Substitutions in a minibinder against a plant LRR receptor-like kinase

The site posed a mixed chemical problem: a strand with backbone groups available for hydrogen bonding lay beside nonpolar side chains, polar loops and a short helix. A binder had to cover the oily surface while replacing the water it displaced from polar groups. The target was the probable LRR receptor-like serine/threonine-protein kinase At3g47570 from Malvaceae, possibly a single domain of it.

Target sequence: MLIKLALNENNLQGSIPISLGNCQNLLLLDLSNNNLSGSIPYEVLRLQSLSIWLDLSSNYLTGELPGEVEKLKNLGRFYCSQNRLSGLLPRNLGSCVSLETLSLDNNLFEGPIPSSWSSLRGLVQLDLSDNNLSGGIPAFFATFGALKYLNLSFNDFDGVIPSEGVFKNASATFVQGNNC

Starting minibinder, 75 residues: MKVGKNYVYEEDGNIVIMVDLNEDIDESIKEIKDLIEYYKKEYEKNPSEDTEVIIEMLEHLLEVLKEIKREREAQ

Co-folded model of the target and the binder:
């Protein structure tokens, strides 16, 4: 028996409760649209039963996205949109090979998209818009056969925009607001 | 099952727990305790693994709410 736990829209304040890491049977955890602050505790990222989604979006979370995110091997959807997360995008997200949806938009992430993300070939939707990301737009996104939505807008990307795959579809690919 | 604003129900073979916390955390804690008591009585009538899992998860949720309360009191 597995559990979906929804705590969204509850005006929760303070840190994400670390005791949530004891809830080992969760398929889904939704903490979105609260006033949670502080960093993402690694205890929550070790909930390896999560398969449907983990939603931490629309809070005031800070700090880096911990490398322990690699443990979420079965997770299909990961949302951390609209927070104050910072630092580099974690290379270890490349290990989350079941991901179909990844939304990290509207944060303070910087640096390049890691080359290890070439392993995320099941992605259907990727939103990294409105961050401080830099470097080139990876050509490997053009090889992602399932990718139907790619938003890289409003960052500091440079270089050549790839021309194949999802990049051929102007209604599905957003790259404006960069230095390309 | 509903107690206060909280729901526990089955969907597609899984248990869904939807929590709508009151502004008074003590009221929310009481509501979760009432849910635990309800399911313990259901277990006494008709023991089942599903009821046992619901009770276990609600007890974990109760500890989460107590952590939230302690954090608010430390402010």
């Amino acid at each position: 028996m597995l559990i979906k736990l929804a705590l969204n829209e509850n005006n929760l304040q303070g840190s994400i409760p670390i005791s949530l890491g004891n809830c080992q049977n969760l398929l889904l955890l939704d903490l979105s649209n609260n006033n949670l602050s502080g960093s993402i505790p690694y205890e929550v990222l070790r909930l390896q039963s999560l398969s449907i989604w983990l939603d931490l979006s629309s809070n005031y979370l800070t700090g880096e996205l911990p490398g322990e995110v690699e443990k979420l091997k079965n997770l299909g959807r990961f949302y951390c949109s609209q927070n104050r997360l910072s630092g580099l995008l974690p290379r270890n997200l490349g290990s989350c090979v079941s991901l179909e949806t990844l939304s990290l938009d509207n944060n303070l992430f910087e640096g390049p998209i890691p080359s290890s993300w070439s392993s995320l070939r099941g992605l259907v939707q990727l939103d990294l818009s409105d961050n401080n990301l830099s470097g080139g737009i990876p050509a490997f996104f053009a090889t992602f056969g399932a990718l139907k939505y790619l938003n890289l807008s409003f960052n500091d990307f440079d270089g050549v925009i790839p021309s194949e795959g999802v990049f051929k579809n102007a209604s599905a690919t957003f790259v404006q607001g960069n230095n390309c | 099952m509903k107690v206060g604003k909280n729901y526990v129900y089955e969907e597609d073979g899984n248990i869904v727990i939807m929590v709508d916390l009151n502004e008074d955390i003590d009221e929310s804690i009481k509501e979760i305790k009432d849910l635990i008591e309800y399911y313990k009585k259901e277990y006494e009538k008709n023991p089942s693994e599903d009821t046992e899992v619901i009770i276990e998860m609600l007890e974990h949720l109760l500890e989460v709410l107590k952590e939230i309360k302690r954090e608010r009191e430390a402010q």

All structures and binding outcomes here were computed, not measured.

In the starting model, the binder's third strand paired with the target strand through the backbones of binder Ile15, Ile17 and Val19. Its second helix lay alongside, reaching from target Met1 across Cys23 to Pro17 and Ser15. Each mutant was made from the best design so far, called the parent sequence.

1. Put simply, changing threonine 51 to serine made the binder stick more tightly in the prediction. Neither residue made steady contact with the target from this second-helix position, so the contacts did not explain why removing a methyl group helped. Ser51 was carried forward.

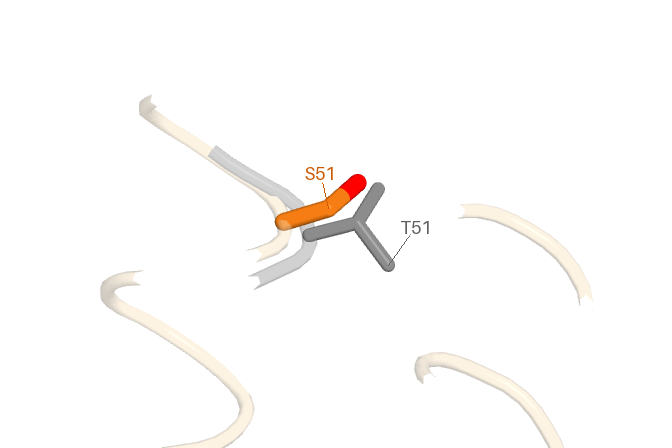
Threonine 51 to serine, with the old side chain gray and the new one orange; target residues, blue in close-ups, were too distant to draw. In every panel, a dashed line is a polar contact in that particular model; the text follows the consensus of the predictions, so the two can differ.

2. As for asparagine 14 to phenylalanine, isoleucine 17 to proline and leucine 21 to serine, this mutant was predicted to bind far more loosely. It could not be placed reliably on the target. In the parent sequence, Asn14 had rested on target Leu27, Leu21 on target Asn10 and Leu12, and Ile17 had hydrogen-bonded to the backbone of target Lys4 and Ala6. Proline lacks the amide hydrogen needed for such pairing, making it a plausible culprit, though it was not tested alone. The mutant was dropped.

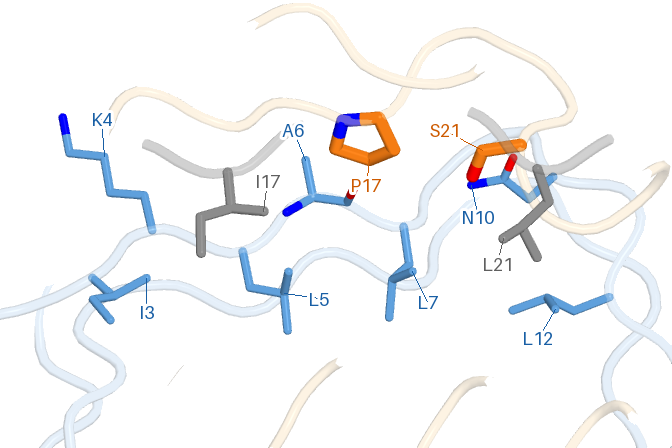
Isoleucine 17 to proline and leucine 21 to serine, overlaid on the parent pose beside target Ile3 through Leu7, Asn10 and Leu12.

3. Next to the parent sequence, the mutant with valine 16 to serine, methionine 18 to glutamine and glutamate 67 to valine had worse predicted binding. Binder Glu67 had hydrogen-bonded to the backbone of target Ile18 and Ser19 and to the Ser19 side chain, whereas valine only grazed target Pro17. Ser16 gave up most of valine's contact with target Lys4, and binder His60 lost a hydrogen bond to target Asn22. These losses apparently outweighed gains that included a hydrogen bond from Gln18 to target Asn8 and a salt bridge from binder Glu11 to target Lys4. Nothing was kept.

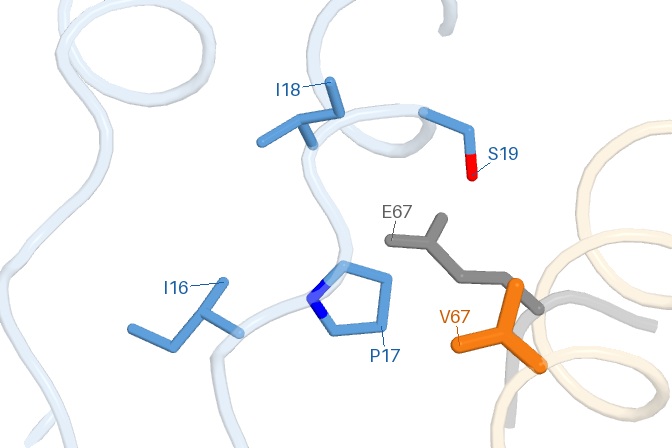
Glutamate 67 to valine, with target Ile16, Pro17, Ile18 and Ser19.

4. Methionine 18 to leucine left the binder's modelled hold much looser than that of the parent sequence. Both side chains merely brushed target Ala6, and the losses appeared in the helix: binder Val53 left target Ile3, and His60 lost its hydrogen bond to target Asn22 and its contact with target Cys23. The branched leucine may have altered how the binder's helix sat against its own sheet. Methionine stayed.

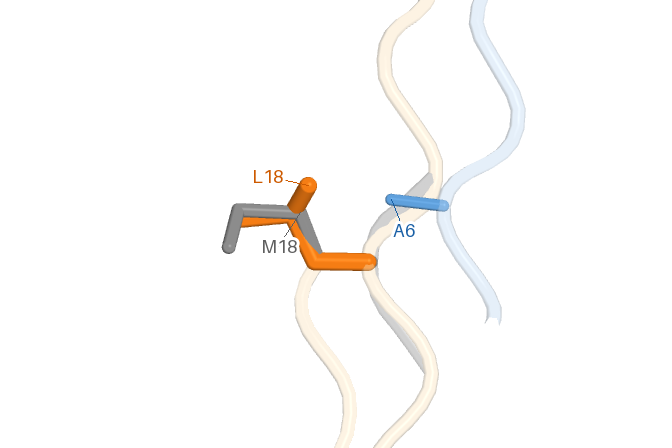
Methionine 18 to leucine, with target Ala6.

5. With asparagine 14 changed to aspartate, interaction with the target was predicted to be strongly disfavoured. Asn14, on the third strand, had lain against target Leu27, but the mutant had no dependable bound arrangement. The substitution added a negative charge with little change in shape, and no contacts were available to explain the size of the loss. The parent sequence stood.

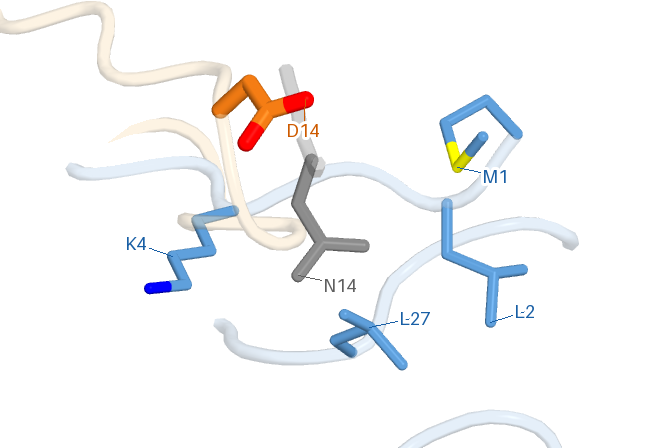
Asparagine 14 to aspartate, overlaid on the parent pose beside target Met1, Leu2, Lys4 and Leu27.

6. In short, asparagine 14 to aspartate, methionine 18 to lysine and lysine 45 to glutamate together made the binder stick more tightly in the model. Asp14 lay against target Lys4 as well as Leu27, and binder Glu11 gained a salt bridge to that lysine. Lys18 only skimmed target Ala6 and Asn8, while position 45, in the first helix, had no steady contact before or after. Since aspartate alone had fared badly, its effect evidently depended on one or both companions, perhaps through the binder's own charge balance. All three substitutions entered the parent sequence.

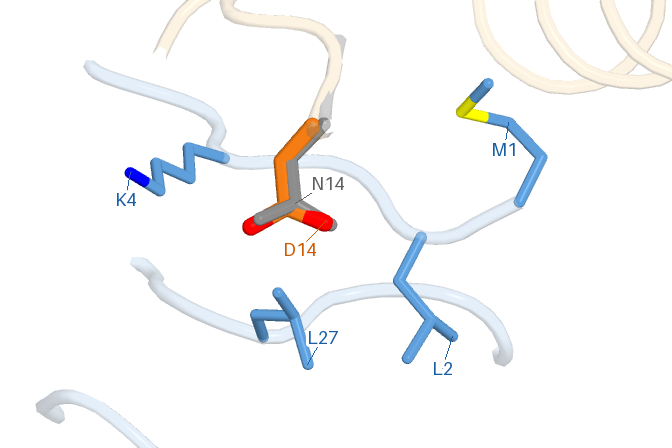
Asparagine 14 to aspartate, with target Met1, Leu2, Lys4 and Leu27.

7. Regarding aspartate 14 to serine, glutamate 56 to tyrosine and glutamate 71 to tyrosine, the mutant was predicted to bind much like the parent sequence. Ser14 kept only faint contact with target Lys4 and Leu27. Tyr56 gained a hydrogen bond to the backbone of target Asn22 as binder His60 lost its own. Tyr71 lay on target Gln13 and Gly14 but lacked glutamate's bond to the backbone of target Ser15. Gains and losses may have cancelled, and the mutant was not adopted.

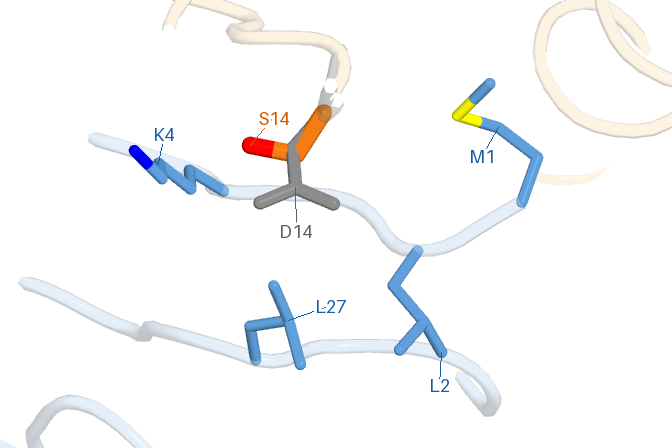
Aspartate 14 to serine, with target Met1, Leu2, Lys4 and Leu27.

8. Compared with the parent sequence, the mutant carrying aspartate 50 to histidine, methionine 57 to tryptophan and glutamate 71 to aspartate was computed to bind far worse. His50 still met target Met1, and Trp57 retained methionine's contacts with target Ile3, Cys23 and Leu26, but the shorter Asp71 no longer held target Gly14 or Ser15. Binder Asp14, Val53 and His60 also lost interactions with target Leu27, Ile3 and Asn22, respectively. The bulky indole may have wedged the surfaces apart, although its share was not isolated. None was retained.

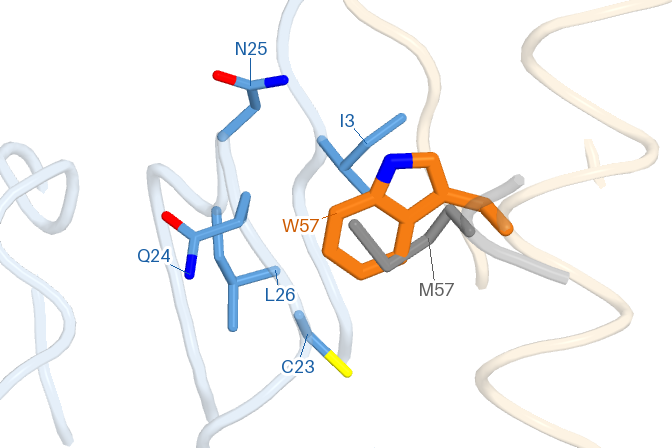
Methionine 57 to tryptophan, with target Ile3 and Cys23 through Leu26.

9. Aspartate 14 to leucine, glutamate 67 to leucine and arginine 72 to isoleucine left the predicted grip far looser. Leu14 still lay against the target, and position 72 had no steady contact either way. Leu67, however, could not replace glutamate's hydrogen bonds to target Ile18 and Ser19. The links from binder Glu11 to target Lys4 and from binder His60 to target Asn22 also disappeared. As in mutant 3, a nonpolar residue at 67 accompanied a decline, suggesting that the carboxylate mattered. The parent sequence was unchanged.

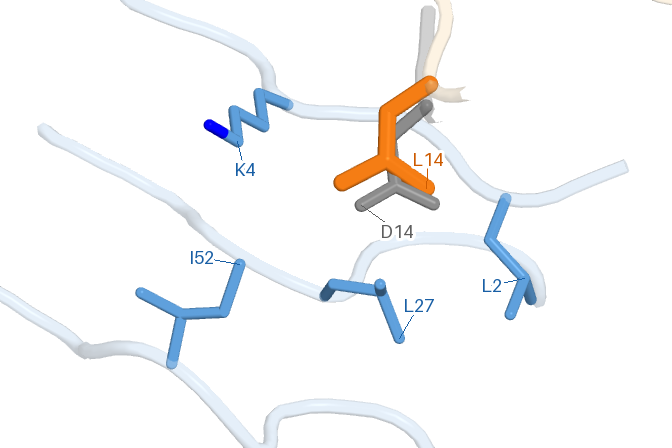
Aspartate 14 to leucine, with target Leu2, Lys4, Leu27 and Ile52.

10. Under the substitution of methionine 57 to arginine, the computed interaction was heavily disfavoured. No trustworthy complex emerged. Met57 had nestled among target Ile3, Cys23, Asn25 and Leu26, a largely nonpolar patch where burying a charged guanidinium group would probably be costly. Together with the tryptophan mutant, this pointed to a preference for a moderately sized hydrophobic residue. Met57 remained.

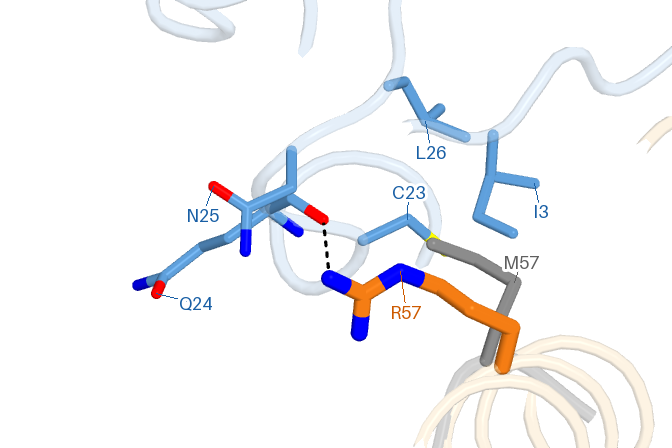
Methionine 57 to arginine, overlaid on the parent pose beside target Ile3 and Cys23 through Leu26.

11. Put plainly, isoleucine 17 to tryptophan was expected to make the binder stick far less tightly. The mutant found no convincing position on the target. Ile17 had fitted against target Ile3 and Leu5 in the middle of the paired strand. Tryptophan is also hydrophobic, but was probably too large to fit while the backbones stayed within hydrogen-bonding distance. It was discarded.

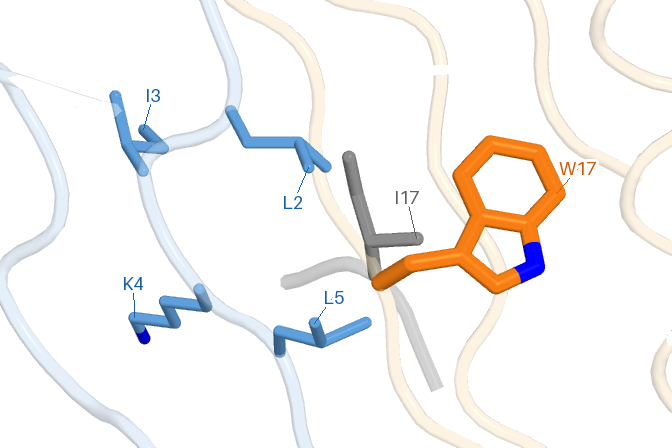
Isoleucine 17 to tryptophan, overlaid on the parent pose beside target Leu2, Ile3, Lys4 and Leu5.

12. As for aspartate 20 to lysine, the mutant was predicted to bind more tightly. In the loop after the third strand, Asp20 had only grazed target Asn10, whereas Lys20 hydrogen-bonded to the backbone of target Glu9. Replacing a negative charge with a positive one near that glutamate may also have helped, though no salt bridge was seen. Lys20 joined the parent sequence.

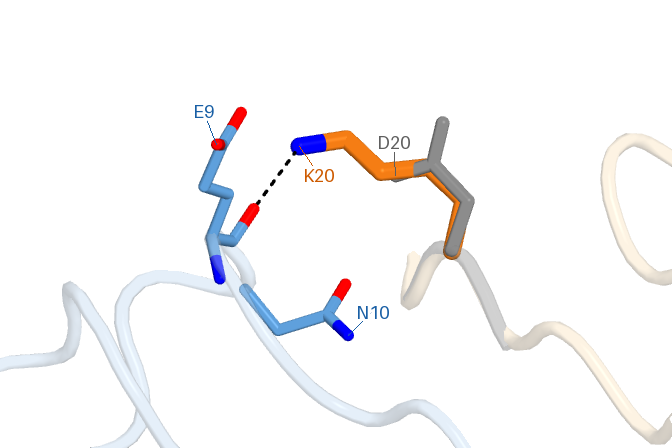
Aspartate 20 to lysine, with target Glu9 and Asn10.

13. Beside the parent sequence, the mutant with lysine 18 to proline, glutamate 67 to proline and glutamate 71 to aspartate had far worse modelled binding. Its placement was uncertain. Lys18 had scarcely met target Ala6, but Glu67 had hydrogen-bonded to target Ile18 and Ser19, and Glu71 to target Ser15. Prolines in both the strand and the helix probably distorted the elements that presented the interface. The mutant was set aside.

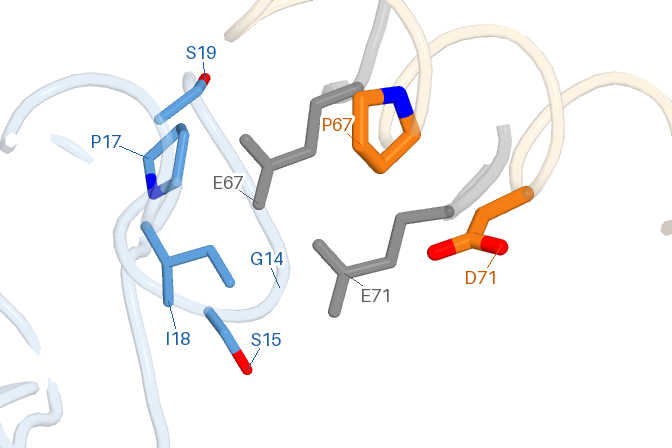
Glutamate 67 to proline and glutamate 71 to aspartate, overlaid on the parent pose beside target Gly14, Ser15 and Pro17 through Ser19.

14. Aspartate 50 to glutamate, valine 53 to alanine and histidine 60 to lysine left the predicted hold tighter than that of the parent sequence. Ala53 rested on target Met1, whereas valine had met target Ile3. Lys60 preserved histidine's contacts with target Asn22 and Cys23, including the backbone hydrogen bond, and position 50 still just brushed target Met1. Binder Asp14 gained a salt bridge to target Lys4, while binder Ile15 lost its backbone bond to target Leu2. The interface may have settled differently, but no single substitution could be credited. All three were carried forward.

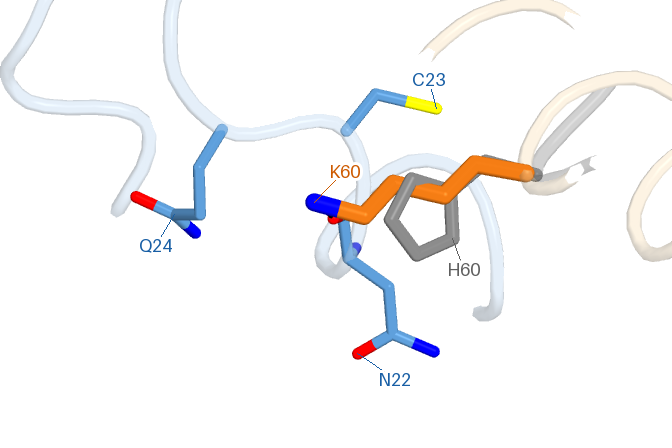
Histidine 60 to lysine, with target Asn22, Cys23 and Gln24.

15. With lysine 18 to arginine, leucine 21 to lysine and glutamate 50 to aspartate, the modelled interaction was sharply disfavoured. No reliable binding geometry was found. Lys18 and Glu50 had made only marginal contacts, while Leu21 had covered target Asn10 and Leu12. A charge against that target leucine was a likely cause, although mutant 4 had shown that even a conservative change at 18 could be costly. The parent sequence was kept.

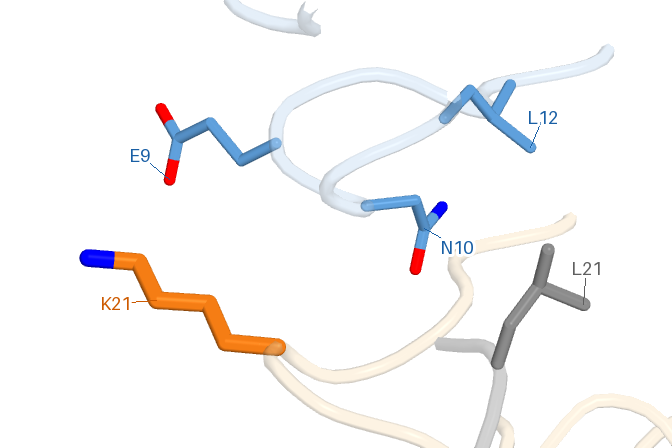
Leucine 21 to lysine, overlaid on the parent pose beside target Glu9, Asn10 and Leu12.

16. In brief, leucine 61 to lysine, glutamate 63 to threonine and isoleucine 68 to phenylalanine made the binder stick far less tightly in the calculation. The complex was poorly defined. Leu61 and Glu63 had lightly touched target Leu7 and Ser19, respectively, and Ile68 had leaned on target Pro17. Lysine may have brought charge into nonpolar surroundings, or phenylalanine may have crowded the target loop. None of the substitutions was adopted.

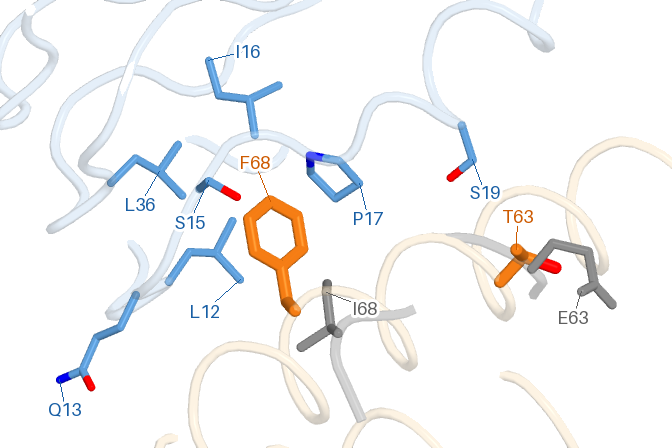
Isoleucine 68 to phenylalanine and glutamate 63 to threonine, with target residues including Leu12, Pro17 and Ser19.

17. Regarding isoleucine 17 to glutamate, the mutant was predicted to bind much more loosely. It had no credible docked arrangement. A carboxylate against target Ile3 and Leu5 would have shed water without gaining a charged partner. With the proline and tryptophan results, this suggested that the position needed an intact backbone amide, moderate size and nonpolar character together. Ile17 was retained.

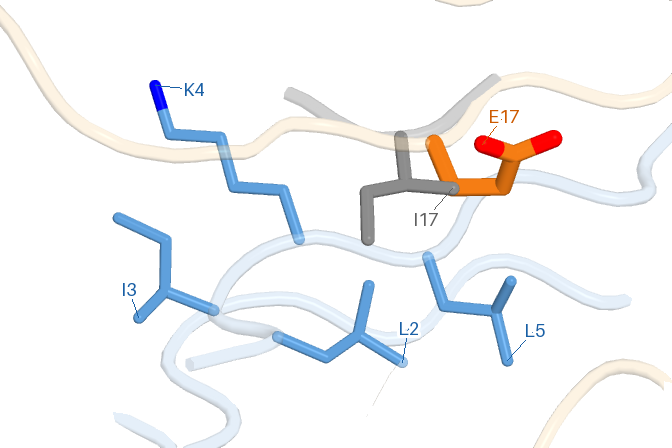
Isoleucine 17 to glutamate, overlaid on the parent pose beside target Leu2, Ile3, Lys4 and Leu5.

The best design was mutant 14, with a confidently modelled interface and far better predicted binding than the start. It had acquired Asp14, Lys18, Lys20, Glu45, Glu50, Ser51, Ala53 and Lys60.

Final sequence: MKVGKNYVYEEDGDIVIKVKLNEDIDESIKEIKDLIEYYKKEYEENPSEESEAIIEMLEKLLEVLKEIKREREAQ

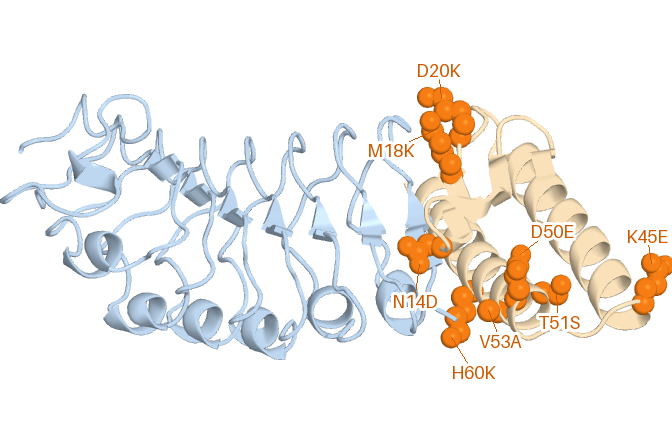
The final complex, with the target pale blue, the binder pale orange and side chains that differ from the start as orange spheres.

Overall, the predictions favoured a binder strand paired with target Lys4 and Ala6 through positions 15, 17 and 19, supported by medium-sized hydrophobic side chains: Ile17 against target Ile3 and Leu5, Met57 against target Ile3, Cys23 and Leu26, and probably Leu21 against target Leu12. Binder Val64 and Ile68 covered target Pro17, and Glu67 appeared well suited to the backbone amides at the start of the target's short helix.

Around this core, the predictions favoured lysine at 20 near target Glu9. They also accepted lysine at 60 near target Asn22 and aspartate at 14 near target Lys4, the aspartate only with accompanying substitutions. They argued against charge or a bulky aromatic at 17 and charge at 57 and, from combined mutants, against tryptophan at 57, nonpolar residues at 67 and proline in either binding element. Positions 18 and 51 mattered despite little or no target contact, so such positions could not be assumed free to change.